# Side-chain edits in a minibinder for an Aeromonas LprI-domain protein

The target, an Aeromonas protein containing a lysozyme inhibitor LprI N-terminal domain: MKGLVLGAVLAVCTGTAWGQQLSNKYPNGIDYVESYDARYCAMVAHQANVTMKLRLFYGESRAKALEAARREIDWSAESGDNLAATNGLIRVRLIHEAYQKPLPGSDEGKSQLVNEFESSVMKRCLGRS

The starting 63-residue minibinder: SKLERYERQVEDIFAALDALLGSGENPLGPDFKRRFRELVRQLEVADDKAYDEQQRLRAEAGQ

Predicted starting complex, target first:
């Protein structure tokens, strides 16, 4: 993600699938781009880890996960904060992907799926940059 | 397939949201807010359809 937001100055990115590039690309993307590529993708991948852990180990329902993401999106819309809106939309995408995976039958399988999901998200986020 | 159509709807709506957020329009403007909220509502509907169809397909496969 290279300052994606790369629509206006970025549809960020690249992947409309990942939204991206987001408030840093709108007002002043240069300062966010370098930090955004590495640090931002680490935060997105960590959020993927947390999303899958909440599903697999803490039993969070898809509806509850989406309600939390919707609250963040609603807050961002009220405040006009495009970065927060983008973060909430990324949460929705992560929930969409996480809850489509088959449930593993063992704790070892659950841990493996958490790690694989986090790694795939990290790889895809960095590949957009 | 039905799942492929729903997944494409999800992707198209994410693309539209990304374009709106990247448009340079004032995010505090009422037109922006109305369009953003409508797209989010559409995303929720499409996401539910994709999820429901995935679960239906799993049930048919005995999973």
């Amino acid at each position: 993600m290279k300052g994606l937001v790369l629509g206006a100055v970025l549809a960020v990115c690249t992947g409309t699938a990942w939204g991206q590039q987001l408030s840093n690309k709108y007002p002043n993307g240069i300062d966010y781009v370098e930090s955004y590529d590495a640090r931002y993708c680490a935060m997105v991948a960590h959020q993927a880890n947390v999303t899958m852990k909440l599903r697999l180990f803490y039993g969070e329902s898809r509806a509850k996960a989406l309600e939390a993401a919707r609250r963040e999106i609603d807050w961002s819309a009220e405040s006009g904060d495009n970065l927060a809106a983008t973060n909430g939309l990324i949460r929705v995408r992560l929930i969409h992907e996480a809850y489509q995976k088959p449930l593993p039958g063992s704790d070892e399988g659950k841990s493996q799926l958490v790690n694989e999901f986090e790694s795939s998200v990290m790889k895809r986020c960095l590949g957009r940059s | 397939s039905k799942l492929e159509r729903y997944e494409r709807q999800v992707e198209d709506i994410f693309a539209a949201l990304d374009a709106l957020l990247g448009s340079g329009e004032n995010p505090l403007g009422p037109d922006f807010k109305r369009r953003f909220r409508e797209l989010v509502r559409q995303l929720e509907v499409a996401d539910d359809k994709a999820y429901d169809e995935q679960q239906r397909l799993r049930a048919e496969a005995g999973q």

The site was mostly helical. It combined the target's nonpolar I73, A77, A85, L89 and V92 with its basic R62, R70 and R93, a loop around G80, and a stretch from H96 to P102. The binder lay against it with two helices and the loop connecting them.

Nothing was assayed, so all structures and effects on binding here are a model's predictions. Each mutant was built on and compared with the best design so far, called the reference.

## The binder's loop and the target's R93 and R70

P27->R, in the binder's loop, underperformed the starting design by a wide margin in silico. P27 had rested against the target's G80, and the mutant could not be placed with confidence. Proline restricts the backbone and offers a compact nonpolar surface, so a long, flexible, charged arginine may have cost both loop shape and fit.

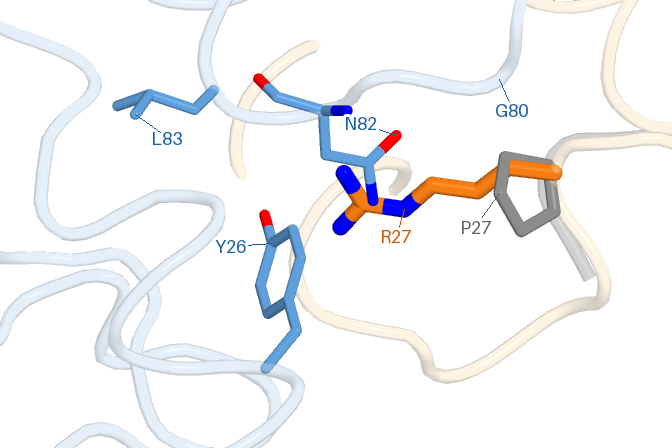
P27->R laid onto the earlier pose near the target's G80 and N82, with the old side chain in gray, the new one in orange and target residues in blue. Each close-up shows one of several predicted models, with close polar atoms joined by dashes; the text goes by what most predictions agree on, which may be fewer bonds.

E11->L, on helix 1, made the binder far less likely to bind, by the model. E11 had formed a salt bridge with the target's R93, whereas leucine found no lasting partner. The binder's F14 also lost its packing on the target's L89. The charge pair probably helped seat this helix, a job a nonpolar side chain could not take over.

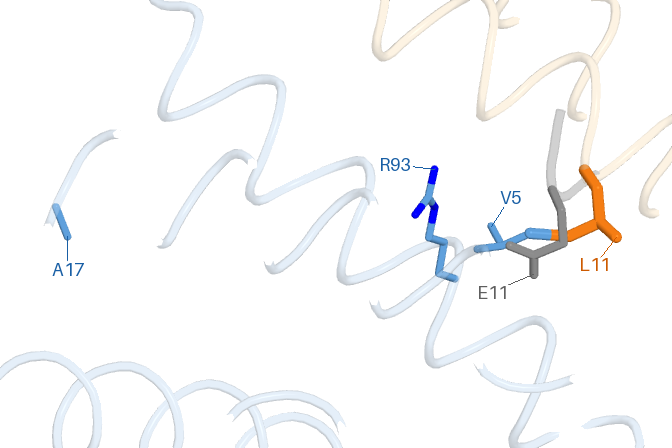
E11->L with the target's R93, V5 and A17.

R41->D, on helix 2, outperformed the reference in silico and was carried forward. R41 had made no consistent contact, but aspartate formed a salt bridge with the target's R70, and the binder's V40 began packing on that arginine too. The binder's E44 already paired with R70, so turning a nearby positive charge negative plausibly made this patch more complementary.

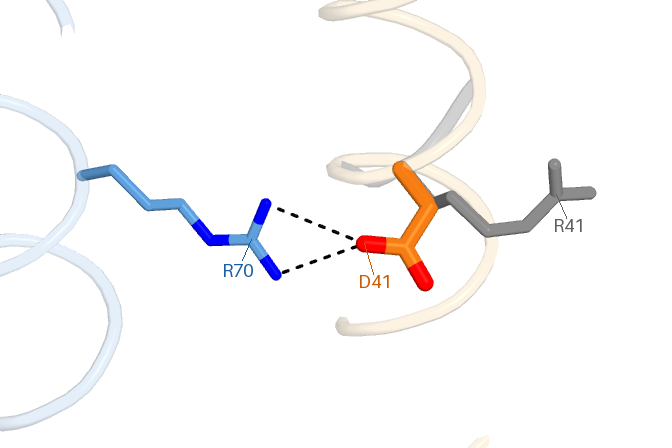
R41->D beside the target's R70.

## Helix 1 packing and the acids of helix 2

F14->Q on helix 1 and D48->Y on helix 2 together underperformed badly in silico. In the reference, F14 packed on the target's V92 and R93, while D48 formed a salt bridge with the target's R62. The mutant had no reliable pose. Losing an aromatic surface or an ion pair could each have done harm, and this combination could not separate them.

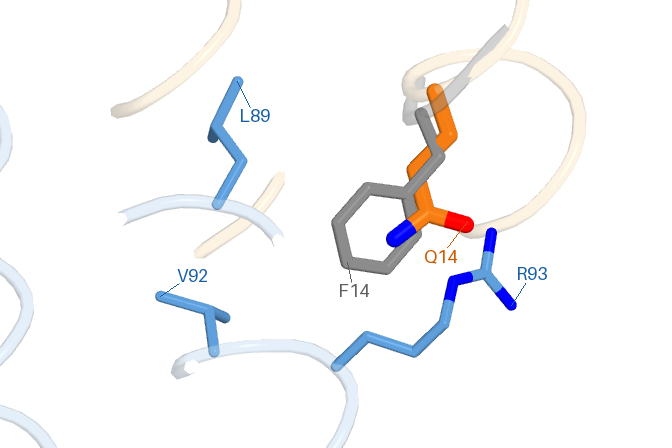
F14->Q laid onto the earlier pose, with the target's L89, V92 and R93.

With L17->M on helix 1 and E44->Q on helix 2, binding became much less likely, by the model. L17 had packed on the target's L89, and E44 had both lain along and paired with the target's R70. No dependable placement emerged for the mutant. Both edits look conservative, yet methionine lacks leucine's branched shape and glutamine lacks glutamate's charge. Either might have been responsible.

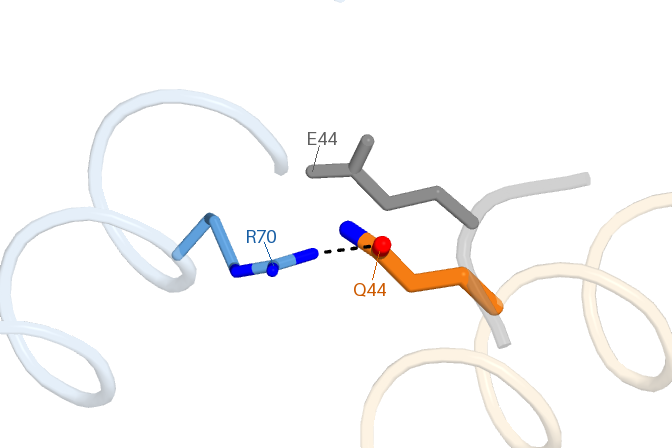
E44->Q next to the target's R70.

V10->K, on helix 1, also underperformed heavily in silico. Valine had sat against the target's H96, and with lysine the complex became uncertain. A likely explanation is that a long, positive side chain fitted poorly in a spot suited to a small nonpolar one, especially facing an already basic surface.

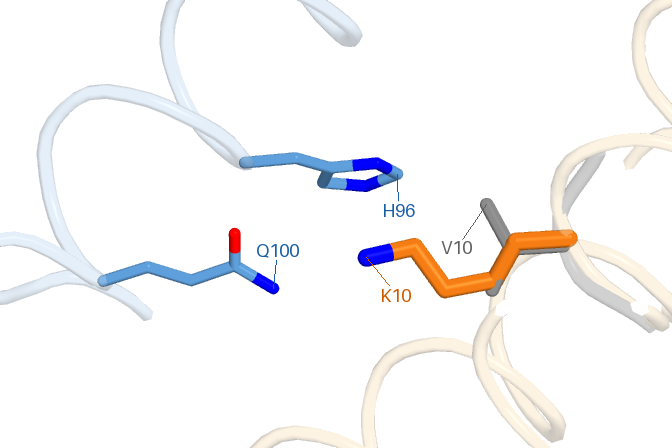
V10->K near the target's H96 and Q100.

D48->G left the binder less likely to bind, by the model. The salt bridge to the target's R62 shrank to a glancing contact. The binder's D18 picked up packing on the target's A8, which evidently did not compensate. This single edit suggested that the aspartate was useful, although glycine's low helix propensity may have added to the cost.

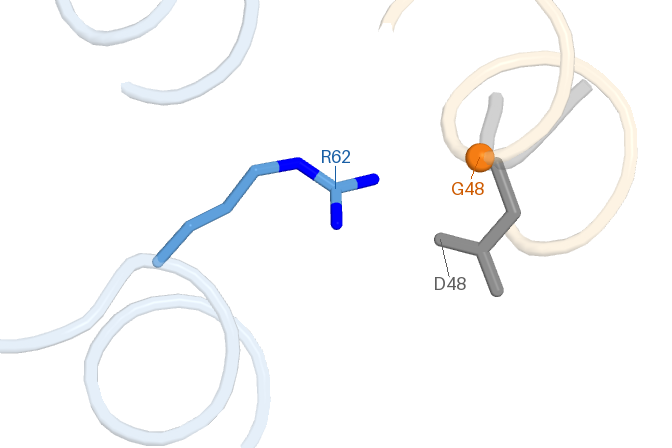
D48->G opposite the target's R62.

## Around the target's L89, N82 and R70

For L17->S, the result was a large underperformance in silico. The leucine had made a hydrophobic contact with the target's L89, and the serine mutant could not be positioned reliably. Serine is short and polar, so it probably left that nonpolar surface poorly covered.

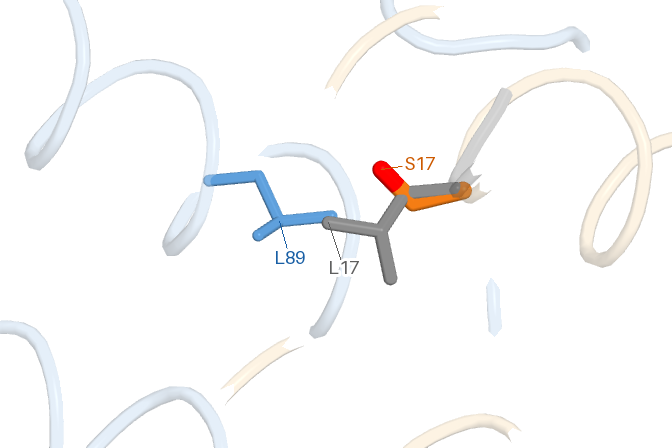
L17->S laid onto the earlier pose, facing the target's L89.

L21->Q on helix 1, combined with V40->W on helix 2, was far less likely to bind, by the model. L21 had packed on the target's N82 and shared a backbone hydrogen bond with it, while V40 had nestled against the target's R70 and I73. The mutant's pose was too uncertain to interpret. Added polarity at 21 and added bulk at 40 were both plausible causes.

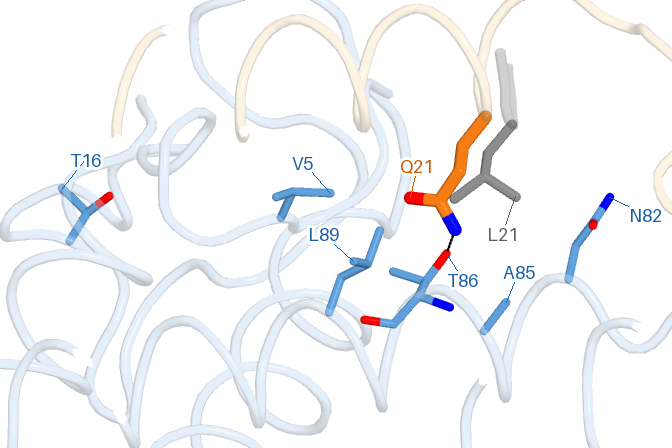
L21->Q among the target's N82, A85, T86 and L89.

E44->D underperformed the reference in silico. Aspartate kept the salt bridge with the target's R70 but lost the packing that glutamate had made on the same residue. Charge alone therefore seemed insufficient here. Glutamate's extra methylene probably let it lie along the arginine, and glutamate is also generally more comfortable in a helix.

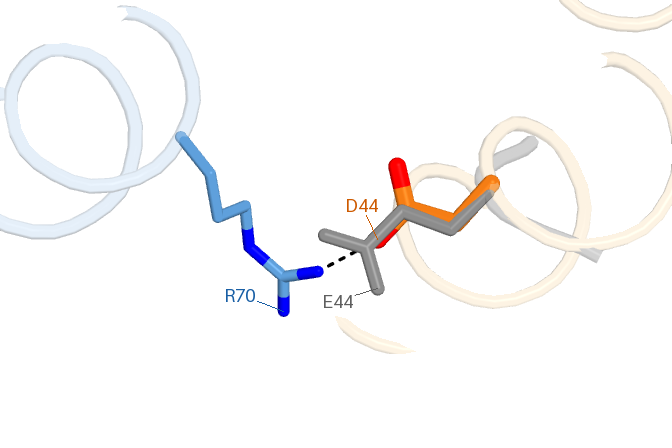
E44->D alongside the target's R70.

By the model, L17->F made binding much less likely. Leucine's contact with the target's L89 gave way to a complex with no trustworthy arrangement. Phenylalanine is hydrophobic, but it is also larger and flat. Together with the serine result, this suggested that the position needed leucine's size and shape as well as its nonpolar character. The methionine mutant agreed, though it carried a second edit.

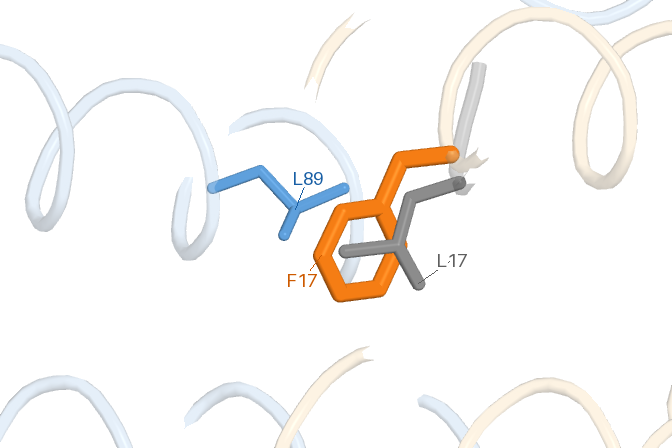
L17->F facing the target's L89.

## The edges of the interface

D18->G on helix 1 plus Q54->R on helix 2 outperformed the reference in silico, and both edits were kept. D18 had only grazed the target's G15, T16 and A17, while G18 lightly brushed the target's I30. At 54, a marginal contact with the target's Q100 became packing, and the binder's pose shifted. Arginine's reach may have helped, as may the room freed by glycine, but neither edit was tried alone.

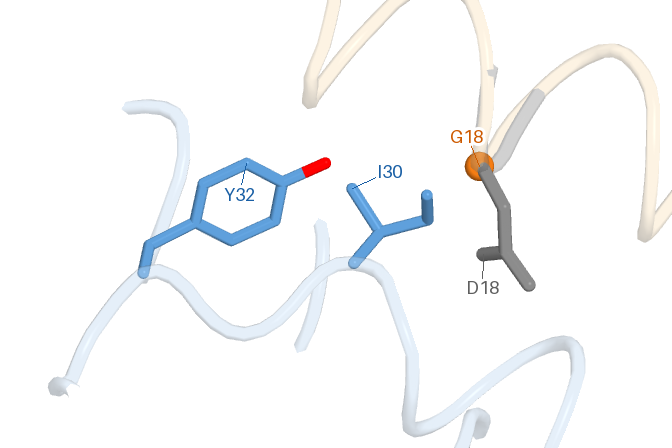
D18->G near the target's I30 and Y32, with the old binder laid onto the new pose.

D12->E, on helix 1, performed about as well as the reference in silico and was not kept. Neither residue held a steady contact with the target. The same charge on a slightly longer side chain apparently mattered little at a position without a partner.

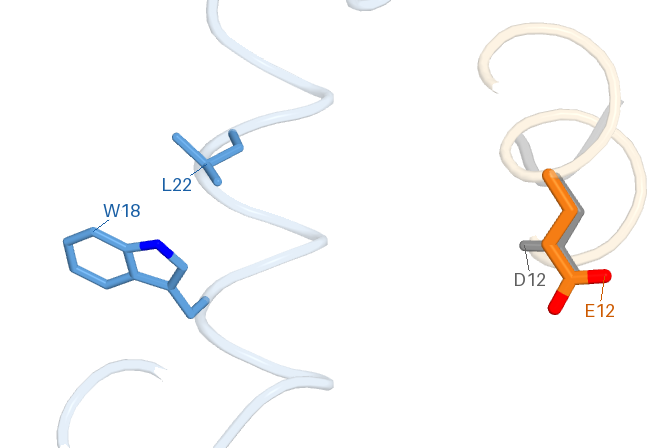
D12->E with the target's W18 and L22.

The helix 2 pair K33->A and D48->S was less likely to bind, by the model. In this reference, K33 packed on the target's E78, formed a salt bridge with it and hydrogen-bonded to its backbone. Alanine did none of that. S48 made a hydrogen bond to the target's R62 in place of the salt bridge, and the pose moved. Two charge pairs disappeared at once, so their shares of the loss remained unknown.

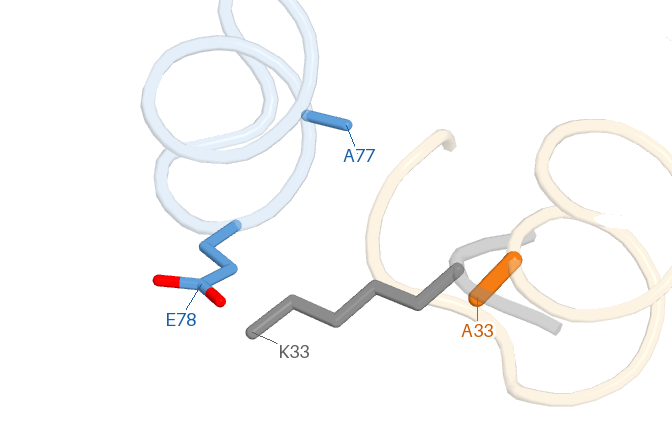
K33->A beside the target's A77 and E78.

F32->Y, on helix 2, was about as likely to bind as the reference, by the model, so the reference stayed. Both rings barely reached the target's N82. The added hydroxyl gained no hydrogen bond to the target, which fitted a peripheral position with room for either residue.

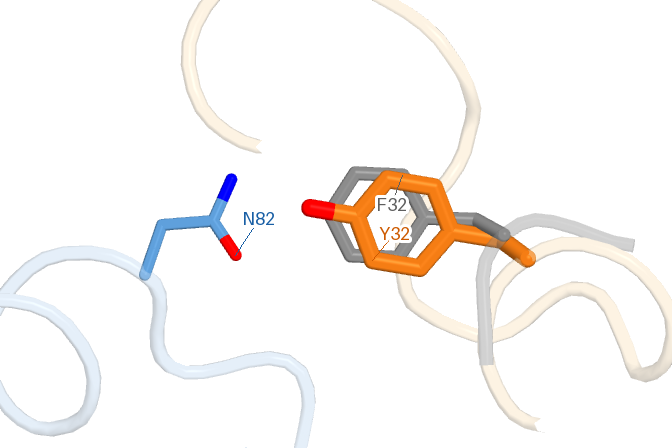
F32->Y near the target's N82.

## Contacts along both helices and the loop

F14->L with L21->V, both on helix 1, underperformed severely in silico. F14 had covered the target's V92 and R93, and L21 had supplied packing and a backbone hydrogen bond at the target's N82. The model could not settle on a pose for the mutant. Both replacements were hydrophobic but smaller, suggesting that side-chain volume or shape mattered at one or both positions.

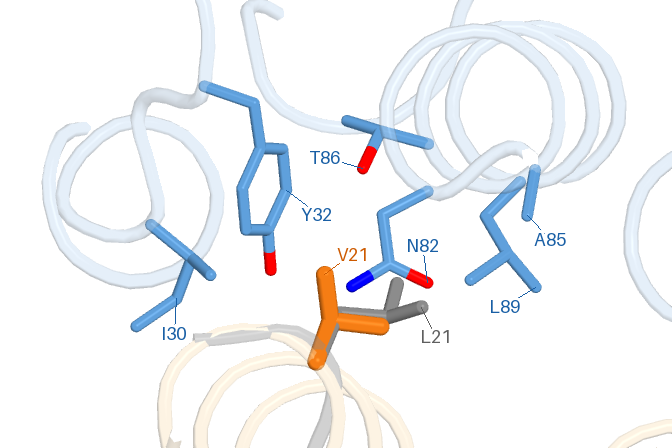
L21->V laid onto the earlier pose, with the target's N82, A85, T86 and L89.

E7->D on helix 1 and L28->F in the loop together made binding less likely, by the model. E7 had hydrogen-bonded to the target's H96, which the shorter aspartate hardly reached. F28 packed on the target's S79 as well as G80, where leucine had touched only G80. However, the pose shifted, the binder's P27 left the target's N82, and the binder's V40 left the target's I73. The extra loop contact apparently did not offset these losses, which could have come from either edit.

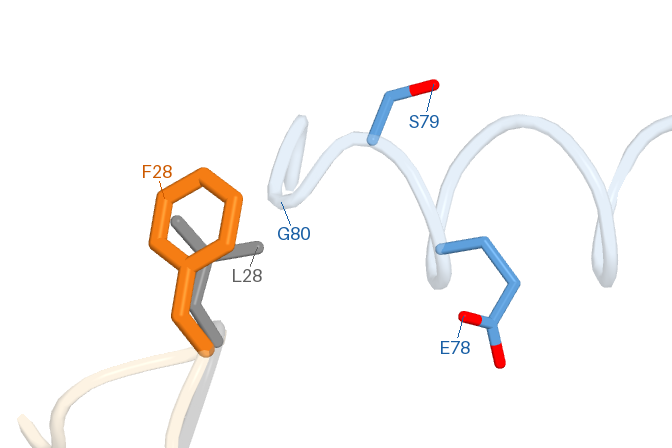
L28->F by the target's E78, S79 and G80, with the old binder laid onto the new pose.

R37->L and A50->P, both on helix 2, underperformed in silico as a pair. L37 packed on the target's A77 and removed a positive charge that had sat close to the target's R70. A50 had just touched the target's H96, whereas proline made no steady contact.

The pose shifted, and the binder's F36 gained packing on the target's A85. The binder's Y51 and Q55 also gained hydrogen bonds to the backbone of the target's Y99 and Q100, respectively, but the binder's K33 lost all its contacts with the target's E78. Proline may have distorted the helix and masked a benefit from leucine, though nothing isolated either effect.

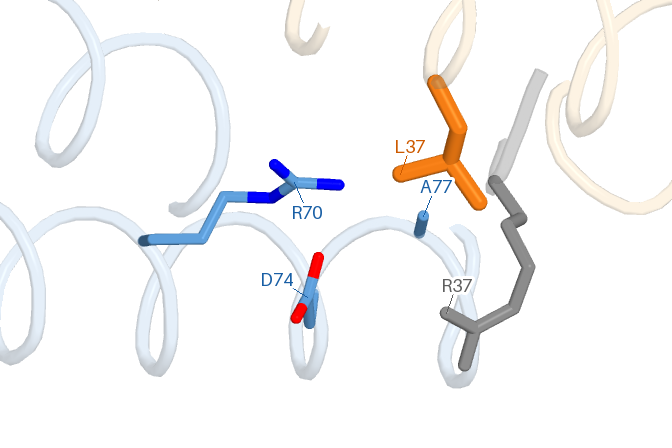
R37->L with the target's R70, D74 and A77.

D47->L, on helix 2, was more likely to bind, by the model, and became the reference. Leucine kept the backbone hydrogen bond with the target's R62 and the packing on the target's H96, but gave up aspartate's salt bridge to R62 and hydrogen bond to H96. The binder's V10, F14 and V40 also lost packing on the target's H96, V92 and I73, respectively.

The contacts alone did not explain the gain. Perhaps partly burying a carboxylate had cost more than its bonds returned, or leucine stabilized the helix while neighboring D48 continued to pair with R62.

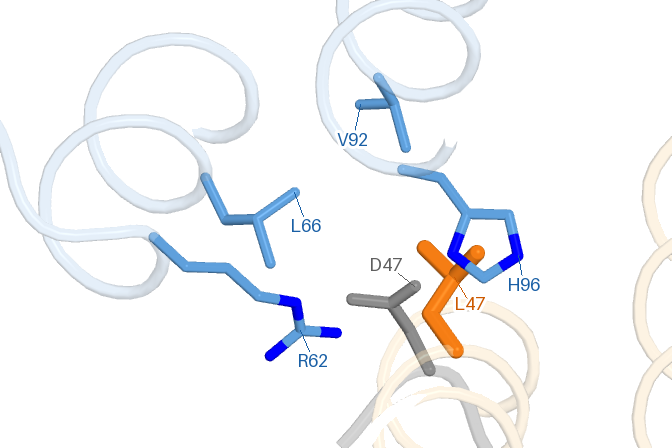
D47->L among the target's R62, L66, V92 and H96.

## The interface as a whole

The best design carried D18->G, R41->D, D47->L and Q54->R. It far outperformed the start in silico, and its interface was predicted with confidence.

Its sequence: SKLERYERQVEDIFAALGALLGSGENPLGPDFKRRFRELVDQLEVALDKAYDERQRLRAEAGQ

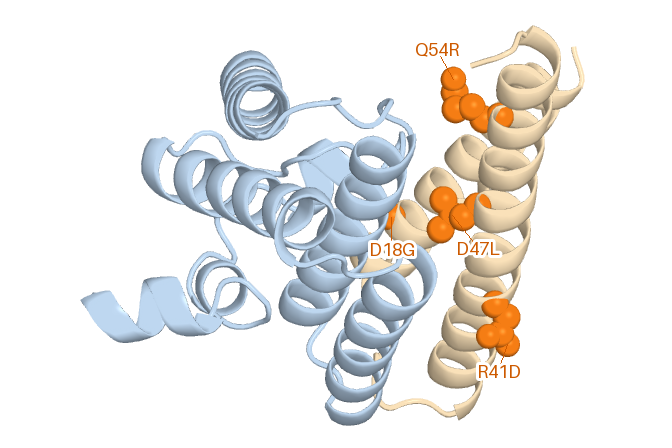
The final complex, with the target in pale blue, the binder in pale orange and the side chains that differ from the start as orange spheres.

The predictions favored acids facing the target's arginines: binder E11 for R93, D41 and E44 for R70, and D48 for R62. Length seemed to count too, with glutamate preferred over aspartate at 44. Position 47 was the exception, where leucine against the target's H96 did better than an acid paired with R62.

They also favored closely fitted nonpolar side chains, most clearly binder L17 against the target's L89 and P27 at the target's G80 loop. Valine was much preferred to lysine at 10, even though its H96 contact was absent from the final model. Support for the binder's F14, L21 and V40 came only from paired edits, as did that for E7 at the target's H96, K33 at E78, R54 at Q100, and glycine at 18. The binder's F36, Y51 and R58 contributed contacts but were never varied.

The predictions argued against shrinking or enlarging L17, putting positive charges at 10 or 27, and removing the acids at 11 or 48. More tentatively, they discouraged proline within helix 2. Conservative edits at binder positions 12 and 32 were tolerated but brought no predicted gain.